The target is a DUF4352 domain-containing protein: MVPAAQGYVKISRDDNKNYAIQIEIKNLAESTRLHPPKAAYVVWMETTDNGTKNLGNLKSSSGFFTSGLTGTLEAVTPFKPKRVFITAEDRSNINYPGTQAVLSTKTF

The starting binder is a nanobody (VHH) of 119 residues: EVQLVESGGGLVQPGGSLRLSCAASGRTSSIQAVGWFRQAPGQEREFVALIFWISGSTDYSDSAKGRFTISRDNAKNTVYLQMNSLKPEDTGVYFCAAKLFNSDVDAYWGQGTQVTVSS

Backbone model:
Amino acid sequence: MVPAAQGYVKISRDDNKNYAIQIEIKNLAESTRLHPPKAAYVVWMETTDNGTKNLGNLKSSSGFFTSGLTGTLEAVTPFKPKRVFITAEDRSNINYPGTQAVLSTKTF
Amino acid sequence: EVQLVESGGGLVQPGGSLRLSCAASGRTSSIQAVGWFRQAPGQEREFVALIFWISGSTDYSDSAKGRFTISRDNAKNTVYLQMNSLKPEDTGVYFCAAKLFNSDVDAYWGQGTQVTVSS
Repeated sequence: MVPAAQGYVKISRDDNKNYAIQIEIKNLAESTRLHPPKAAYVVWMETTDNGTKNLGNLKSSSGFFTSGLTGTLEAVTPFKPKRVFITAEDRSNINYPGTQAVLSTKTF
Repeated sequence: EVQLVESGGGLVQPGGSLRLSCAASGRTSSIQAVGWFRQAPGQEREFVALIFWISGSTDYSDSAKGRFTISRDNAKNTVYLQMNSLKPEDTGVYFCAAKLFNSDVDAYWGQGTQVTVSS
């Protein structure tokens, strides 16, 4: 659990009627500083009829902007998102989320 | 690729105010954040203020806090820097910069607008 992290999600339809999902997480500790340390933060999307999808890893937005660690992701999917949540994981190319949830949205 | 054009610079007396504008065009739907930076002659470019596009969260340098306000108008794809209580040390070229989601480019930069604070 990473207390004090704050997450923002924007969902829109693109020109091809896919869903564009933009995610910004602020005040997020590096995954390697968790207990136990983790390799990545993975973003998941629940769907109504197509299960839970791995949308990809949060990417660090450091260097150019000097305040706190910010994790971001932009993804495109044909499936309608029901909920988005983030876990800390030992590896990124997994089909099912582990148990260490970090943040979750409400149902859209 | 996004293009940025700054405007609103000029000559102002100490204690005065200016509002800078940064108009964005191109792939503006993928903007993650926009910031203002400044550079005085002989100095390195320094961070002034930043606004995140989704959350609207802002961040400021110590020298800007309490005097400068960054804001945006999404309908015009424009970011503003309201500068109040200007001091001679605020003199410099002010650049806006944008970071986009999923871009290999660290930031897209405008050409800059001159701000001169002088009695």

The site consists of several target strands and a loop bearing Phe64 and Phe65. The nanobody's CDR2 lies over target Tyr8, Lys10, Gln22, Glu24 and Lys26, while CDR3 reaches target Lys59, Thr72, Leu73 and Glu74. Framework and CDR residues together surround the two loop phenylalanines. Numbering is sequential along each chain and follows no antibody scheme. Every structure and effect described here comes from computational prediction, and none is measured. Each candidate builds on the running best, initially the starting design.

The first candidate has asparagine in place of Ile54 and tryptophan in place of Ser57, both in CDR2. It is predicted to bind the target better. Asn54 stays against target Tyr8 and Lys10 and turns a packing contact with Gln22 into a hydrogen bond. Where serine only grazes target Lys26, the broad indole covers Gln6, Gly7, Tyr8, Glu24 and Lys26. Either change may account for the gain, and both enter the running best.

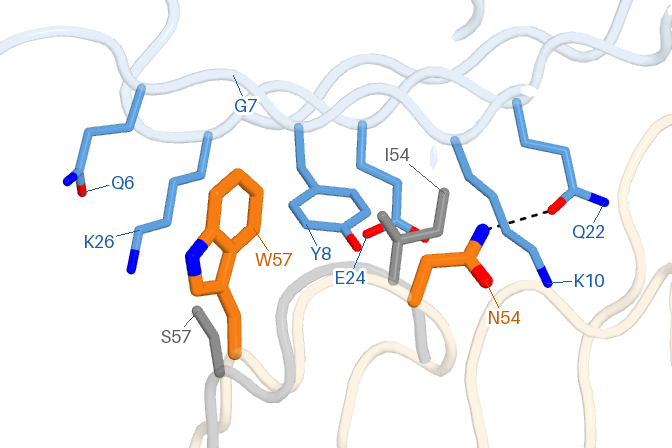
Asn54 and Trp57 with target Gln6, Gly7, Tyr8, Lys10, Gln22, Glu24 and Lys26, showing old side chains in gray, new ones in orange and target residues in blue. Here and below, any dashes link polar atoms that lie close in one sampled model; the text follows the consensus of the predictions, so the two can differ.

Next come lysine in place of Asn54 and glycine in place of Phe101 in CDR3. For predicted binding, the pair is highly detrimental, and no reliable binding arrangement emerges. Phe101 rests on target Gln22, Glu24, Thr72, Leu73 and Glu74, a surface glycine cannot cover. Lysine may also be repelled by target Lys10.

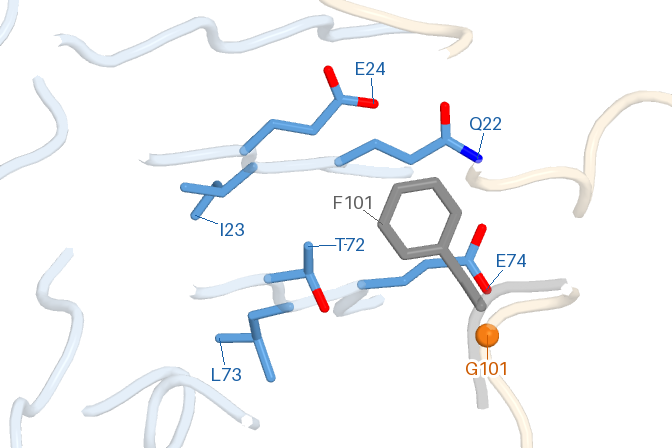
Glycine in place of Phe101, overlaid on the earlier pose, with target Gln22, Thr72, Leu73 and Glu74.

When introduced into the running best, phenylalanine in place of Trp57 and aspartate in place of Asn102 in CDR3 impair predicted binding. The smaller ring loses target Glu24, although binder Asn54 gains hydrogen bonds to that residue. Asn102's hydrogen bonds to target Lys59 and the Glu74 backbone give way to a negative charge beside Glu74, a likely source of repulsion.

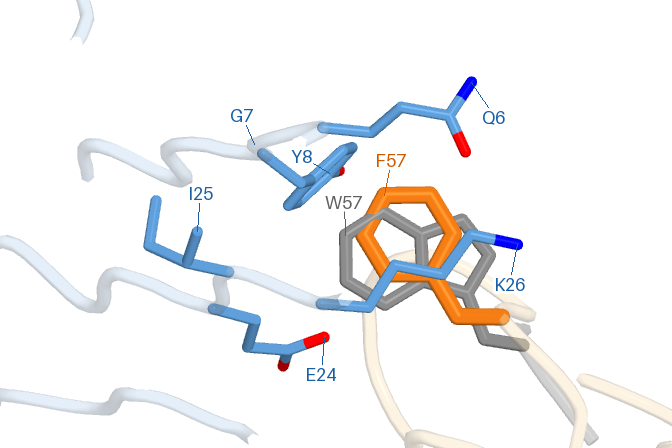
Phenylalanine in place of Trp57, with target Gln6, Gly7, Tyr8, Glu24 and Lys26.

With isoleucine in place of Leu50 and tryptophan in place of Phe52, both in CDR2, the modelled complex stays about as strong as before. These conservative replacements keep the old partners, target Phe65 and Glu24 respectively. Binder Phe47 also meets target Phe65, and the backbone of binder Ser103 bonds to target Lys59, without a net benefit. Neither change is kept.

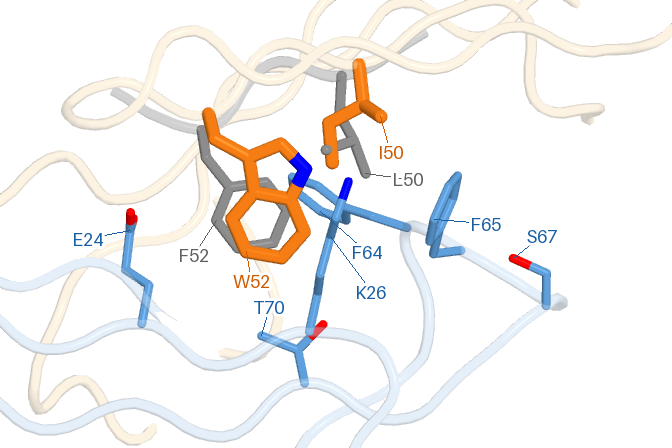
Tryptophan in place of Phe52 and isoleucine in place of Leu50, with target Glu24 and Phe65.

The variant with aspartate in place of Gly35 in CDR1 and serine in place of Leu50 is expected to bind far worse. In the running best, Gly35 just brushes target Phe65 and Leu50 presses against it. The new contacts are uncertain. Burying a carboxylate beside that ring could be costly, but its effect cannot be separated here from the serine's.

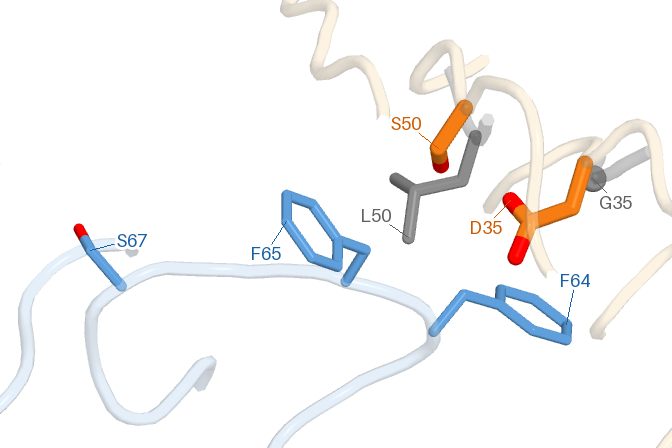
Serine in place of Leu50 and aspartate in place of Gly35, with target Phe64, Phe65 and Ser67.

In CDR3, tyrosine in place of Lys99 together with phenylalanine in place of Ala107 is strongly detrimental to computed binding. The original residues lie against target Phe65 and Phe64 respectively. The candidate cannot be placed with confidence, perhaps because two more rings crowd the space that the target loop occupies.

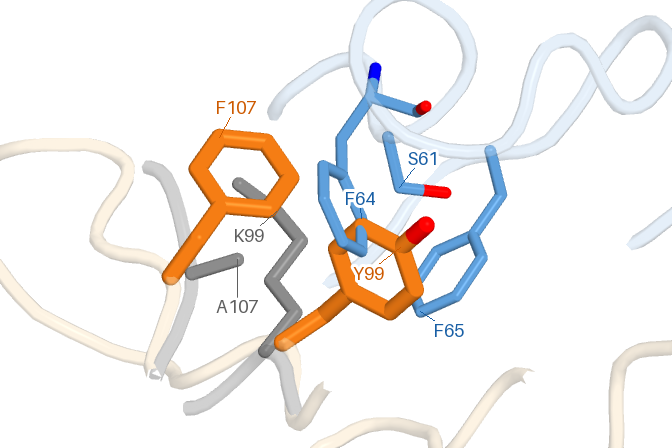
Tyrosine in place of Lys99 and phenylalanine in place of Ala107, overlaid on the earlier pose, with target Ser61, Phe64 and Phe65.

Introducing tyrosine in place of Gln32 in CDR1 and lysine in place of Asn54 greatly impairs predicted binding and leaves the arrangement unresolved. Beforehand, Gln32 touches target Thr72 and Asn54 bonds to target Gln22. Both candidates with Lys54 so far fare badly, which suggests, without proving, that a positive charge is unwelcome next to target Lys10.

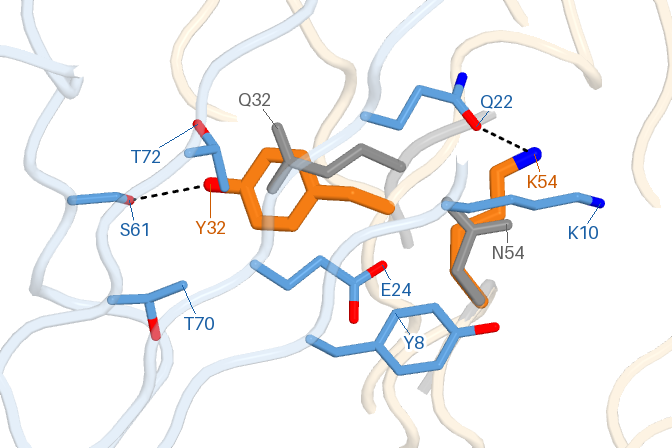
Lysine in place of Asn54 and tyrosine in place of Gln32, with target Tyr8, Lys10, Gln22 and Thr72.

Owing to isoleucine in place of Gly35 and threonine in place of Phe101, the modelled complex weakens sharply and has no dependable geometry. Threonine is probably too small to span the target strands from Gln22 to Glu74 as the ring does. Isoleucine, meanwhile, adds branched bulk close to target Phe65.

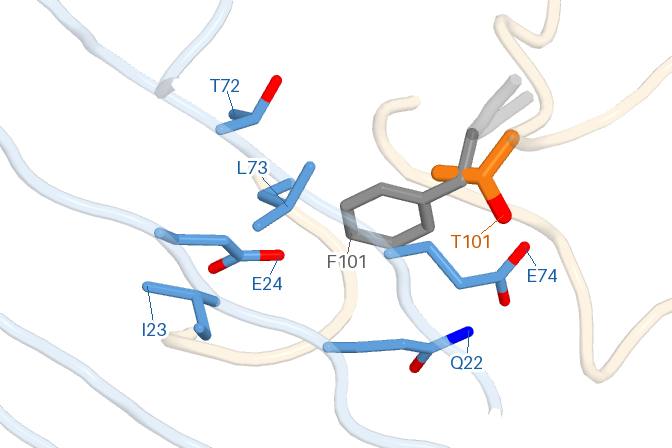
Threonine in place of Phe101, overlaid on the earlier pose, with target Gln22, Glu24, Thr72 and Glu74.

A candidate with glutamine in place of Asn54 and arginine in place of Asn102 is predicted to bind far worse. Its contacts cannot be assigned. Glutamine keeps the amide but may overshoot target Gln22. Arginine could in principle pair with target Glu74, yet it brings a positive charge toward target Lys59, which the neutral Asn102 engages through a hydrogen bond.

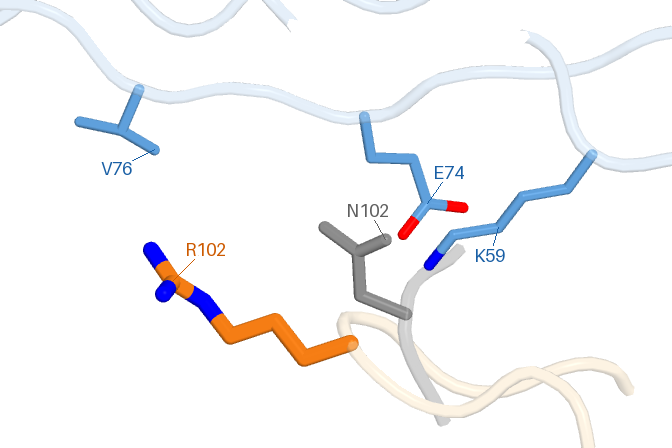
Arginine in place of Asn102, with target Lys59, Glu74 and Val76.

For expected binding, phenylalanine in place of Leu50 combined with glutamine in place of Trp57 is very detrimental. No convincing complex forms in the model. Glutamine lacks the flat face that tryptophan lays across target Gln6, Gly7 and Tyr8, and a rigid ring at binder position 50 may fit poorly against target Phe65.

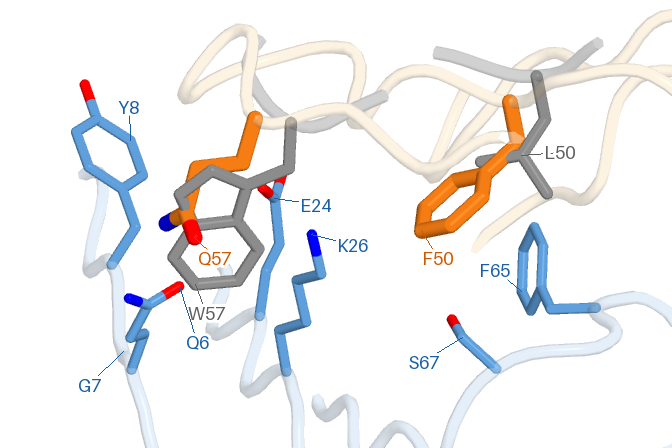
Glutamine in place of Trp57 and phenylalanine in place of Leu50, with target Gly7, Tyr8, Lys26 and Phe65.

Put into the running best, valine in place of Gly35 and methionine in place of Phe101 severely impair computed binding, leaving the binder's position uncertain. Methionine is hydrophobic, but its flexible chain may not reproduce the ring's fit over target Thr72 and Leu73. Valine crowding target Phe65 is an equally plausible cause.

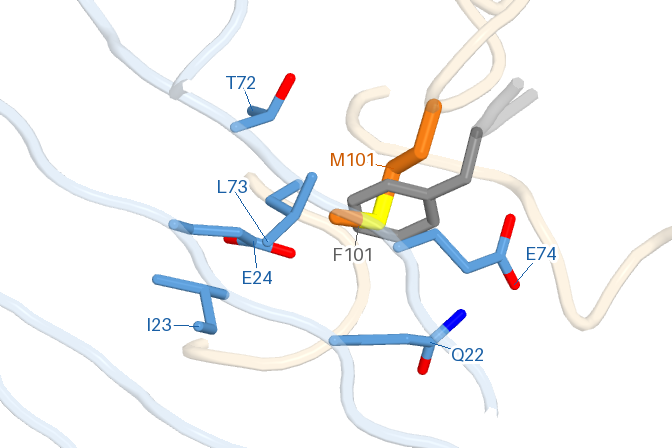
Methionine in place of Phe101, with target Gln22, Thr72, Leu73 and Glu74.

With leucine in place of Asn54 and proline in place of Asp106 in CDR3, the predicted complex weakens. The drop is less severe, though the geometry is again unreliable. Leucine cannot make asparagine's side-chain hydrogen bond to target Gln22. Asp106 only skims target Phe64, so any effect of proline may come from constraining CDR3.

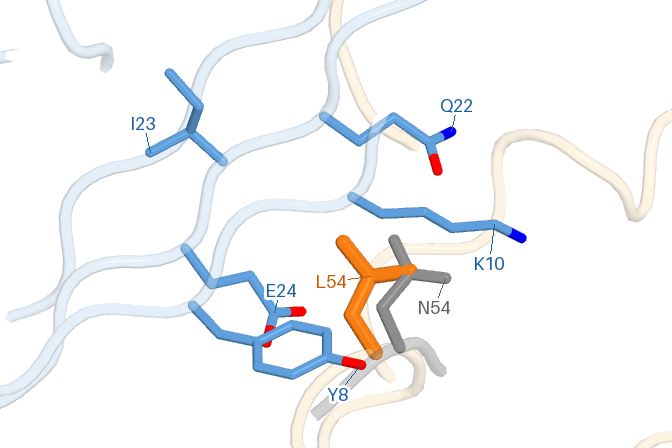
Leucine in place of Asn54, with target Tyr8, Lys10 and Gln22.

The variant with tryptophan in place of Asn54 and arginine in place of Asp106 is computed to bind far worse, with no settled placement. An indole may be too large for asparagine's spot among target Tyr8, Lys10 and Gln22. The slight original contact at binder position 106 says little about the effect of reversing its charge.

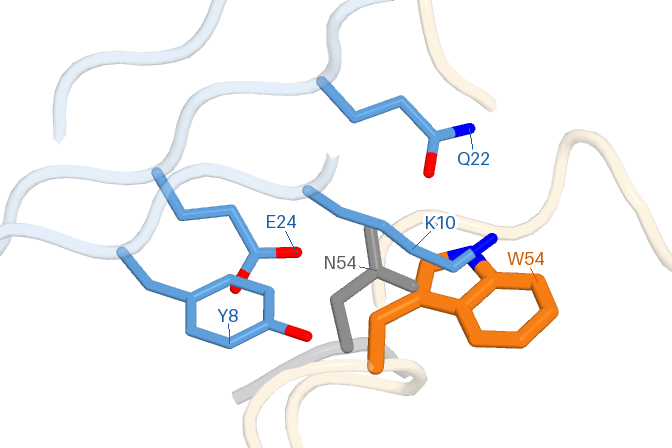
Tryptophan in place of Asn54, with target Tyr8, Lys10, Gln22 and Glu24.

Lysine in place of Phe52, paired with histidine in place of Phe101, is highly detrimental to predicted binding. Phe52 lies on target Glu24, so a positive charge there is chemically reasonable, but no trustworthy structure shows whether the two pair. The smaller, more polar histidine may give up much of Phe101's packing across the strands.

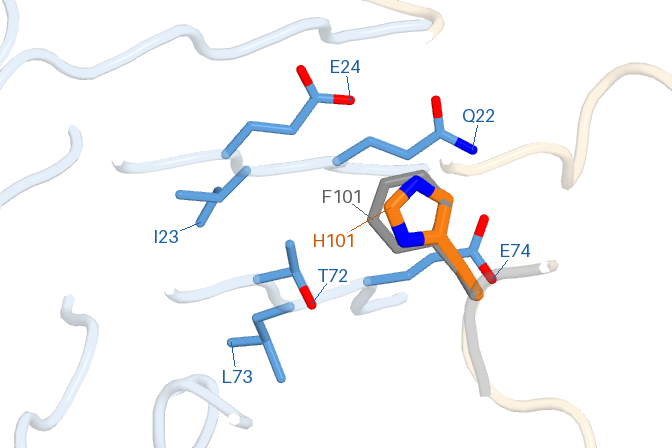
Histidine in place of Phe101, overlaid on the earlier pose, with target Gln22, Glu24, Thr72 and Glu74.

When introduced together, leucine in place of Ser29 in CDR1 and glutamate in place of Asn54 greatly impair modelled binding, and the contacts become uncertain. Both original residues hydrogen-bond to target Gln22. Ser29 uses its backbone, which leucine retains, so that contact does not explain the loss. Glutamate might attract target Lys10, but could be too long to preserve asparagine's fit.

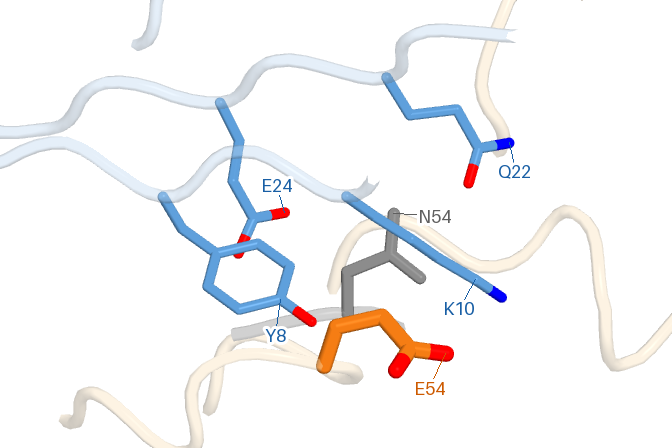
Glutamate in place of Asn54, with target Tyr8, Lys10, Gln22 and Glu24.

Owing to valine in place of Gly35 and alanine in place of Phe52, the computed complex weakens greatly and lacks a clear arrangement. Alanine removes the ring that reaches target Glu24. As with the earlier replacements of Gly35, a side chain there may intrude on target Phe65.

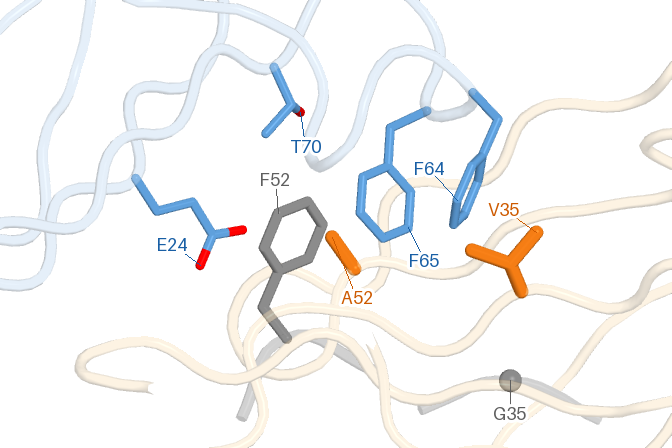
Alanine in place of Phe52 and valine in place of Gly35, with target Glu24, Phe64 and Phe65.

The candidate with serine in place of Leu50 and arginine in place of Phe52 is predicted to bind better. Arginine keeps phenylalanine's packing against target Glu24 and adds a salt bridge to it. Serine still touches target Phe65 and now hydrogen-bonds to its backbone. Serine is therefore acceptable in this setting, which points toward Asp35 as the trouble in their earlier pairing. Ser50 and Arg52 join the running best.

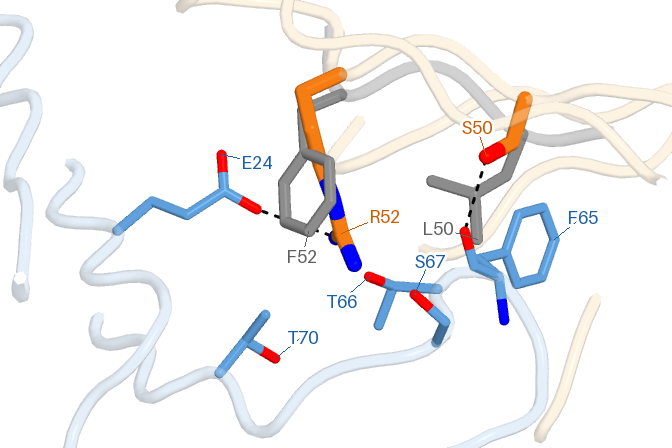
Arginine in place of Phe52 and serine in place of Leu50, with target Glu24, Phe65 and Thr70.

For predicted binding, tyrosine in place of Gln32 with leucine in place of Trp53 in CDR2 is beneficial. Tyrosine rests on target Thr72 as glutamine does, and neither residue at binder position 53 makes a lasting target contact, so direct contacts do not explain the gain. The surroundings shift: binder Arg52 bonds to target Thr70, and the binder's Ser103 backbone to target Lys59. Meanwhile, target Phe65 loses its contact with binder Phe37 and its hydrogen bond to binder Ser50, and target Glu24 loses binder Trp57. Both changes are kept.

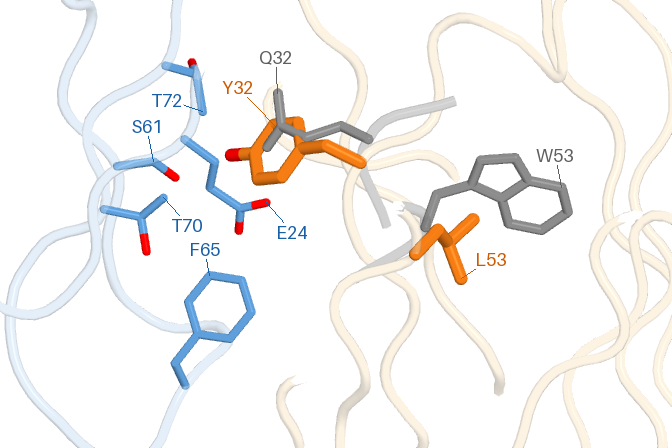
Tyrosine in place of Gln32 and leucine in place of Trp53, with target Ser61, Thr70 and Thr72.

This candidate is the overall best: EVQLVESGGGLVQPGGSLRLSCAASGRTSSIYAVGWFRQAPGQEREFVASIRLNSGWTDYSDSAKGRFTISRDNAKNTVYLQMNSLKPEDTGVYFCAAKLFNSDVDAYWGQGTQVTVSS

It differs from the start by Tyr32, Ser50, Arg52, Leu53, Asn54 and Trp57. Its predicted binding is far better than the starting design's, and confidence in the modelled interface is moderate.

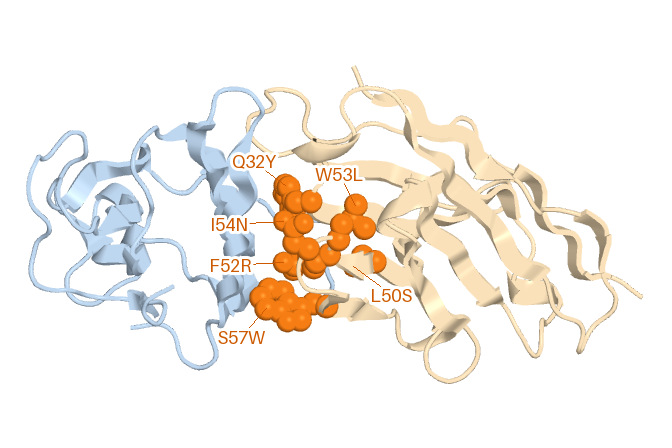
The whole final complex, with the target in pale blue, the binder in pale orange and side chains that differ from the start as orange spheres.

Because all changes come in pairs, preferences at single positions are inferences. On the target's strands, the predictions favor broad aromatic side chains: binder Trp57 over target Gln6, Gly7, Tyr8 and Lys26, and binder Phe101 over target Gln22, Thr72, Leu73 and Glu74. Binder Tyr32, on target Thr72, is favored in company with binder Leu53. Around these rings, the predictions favor well-matched polar groups: a short amide at binder position 54 for target Gln22, arginine at 52 for target Glu24 and Thr70, and neutral asparagine at 102 for the target's Glu74 backbone.

At the target loop, the predictions favor leaving room for Phe64 and Phe65. In the binder, small residues at 33, 35 and 107 appear to provide it, with Phe37, Phe47 and Lys99 lining the space and serine, leucine or isoleucine acceptable at 50, depending on its neighbors. The predictions argue against a side chain at binder position 35, added rings at 99 and 107 together, smaller replacements for Trp57 or Phe101, and long or charged residues at 54 or 102.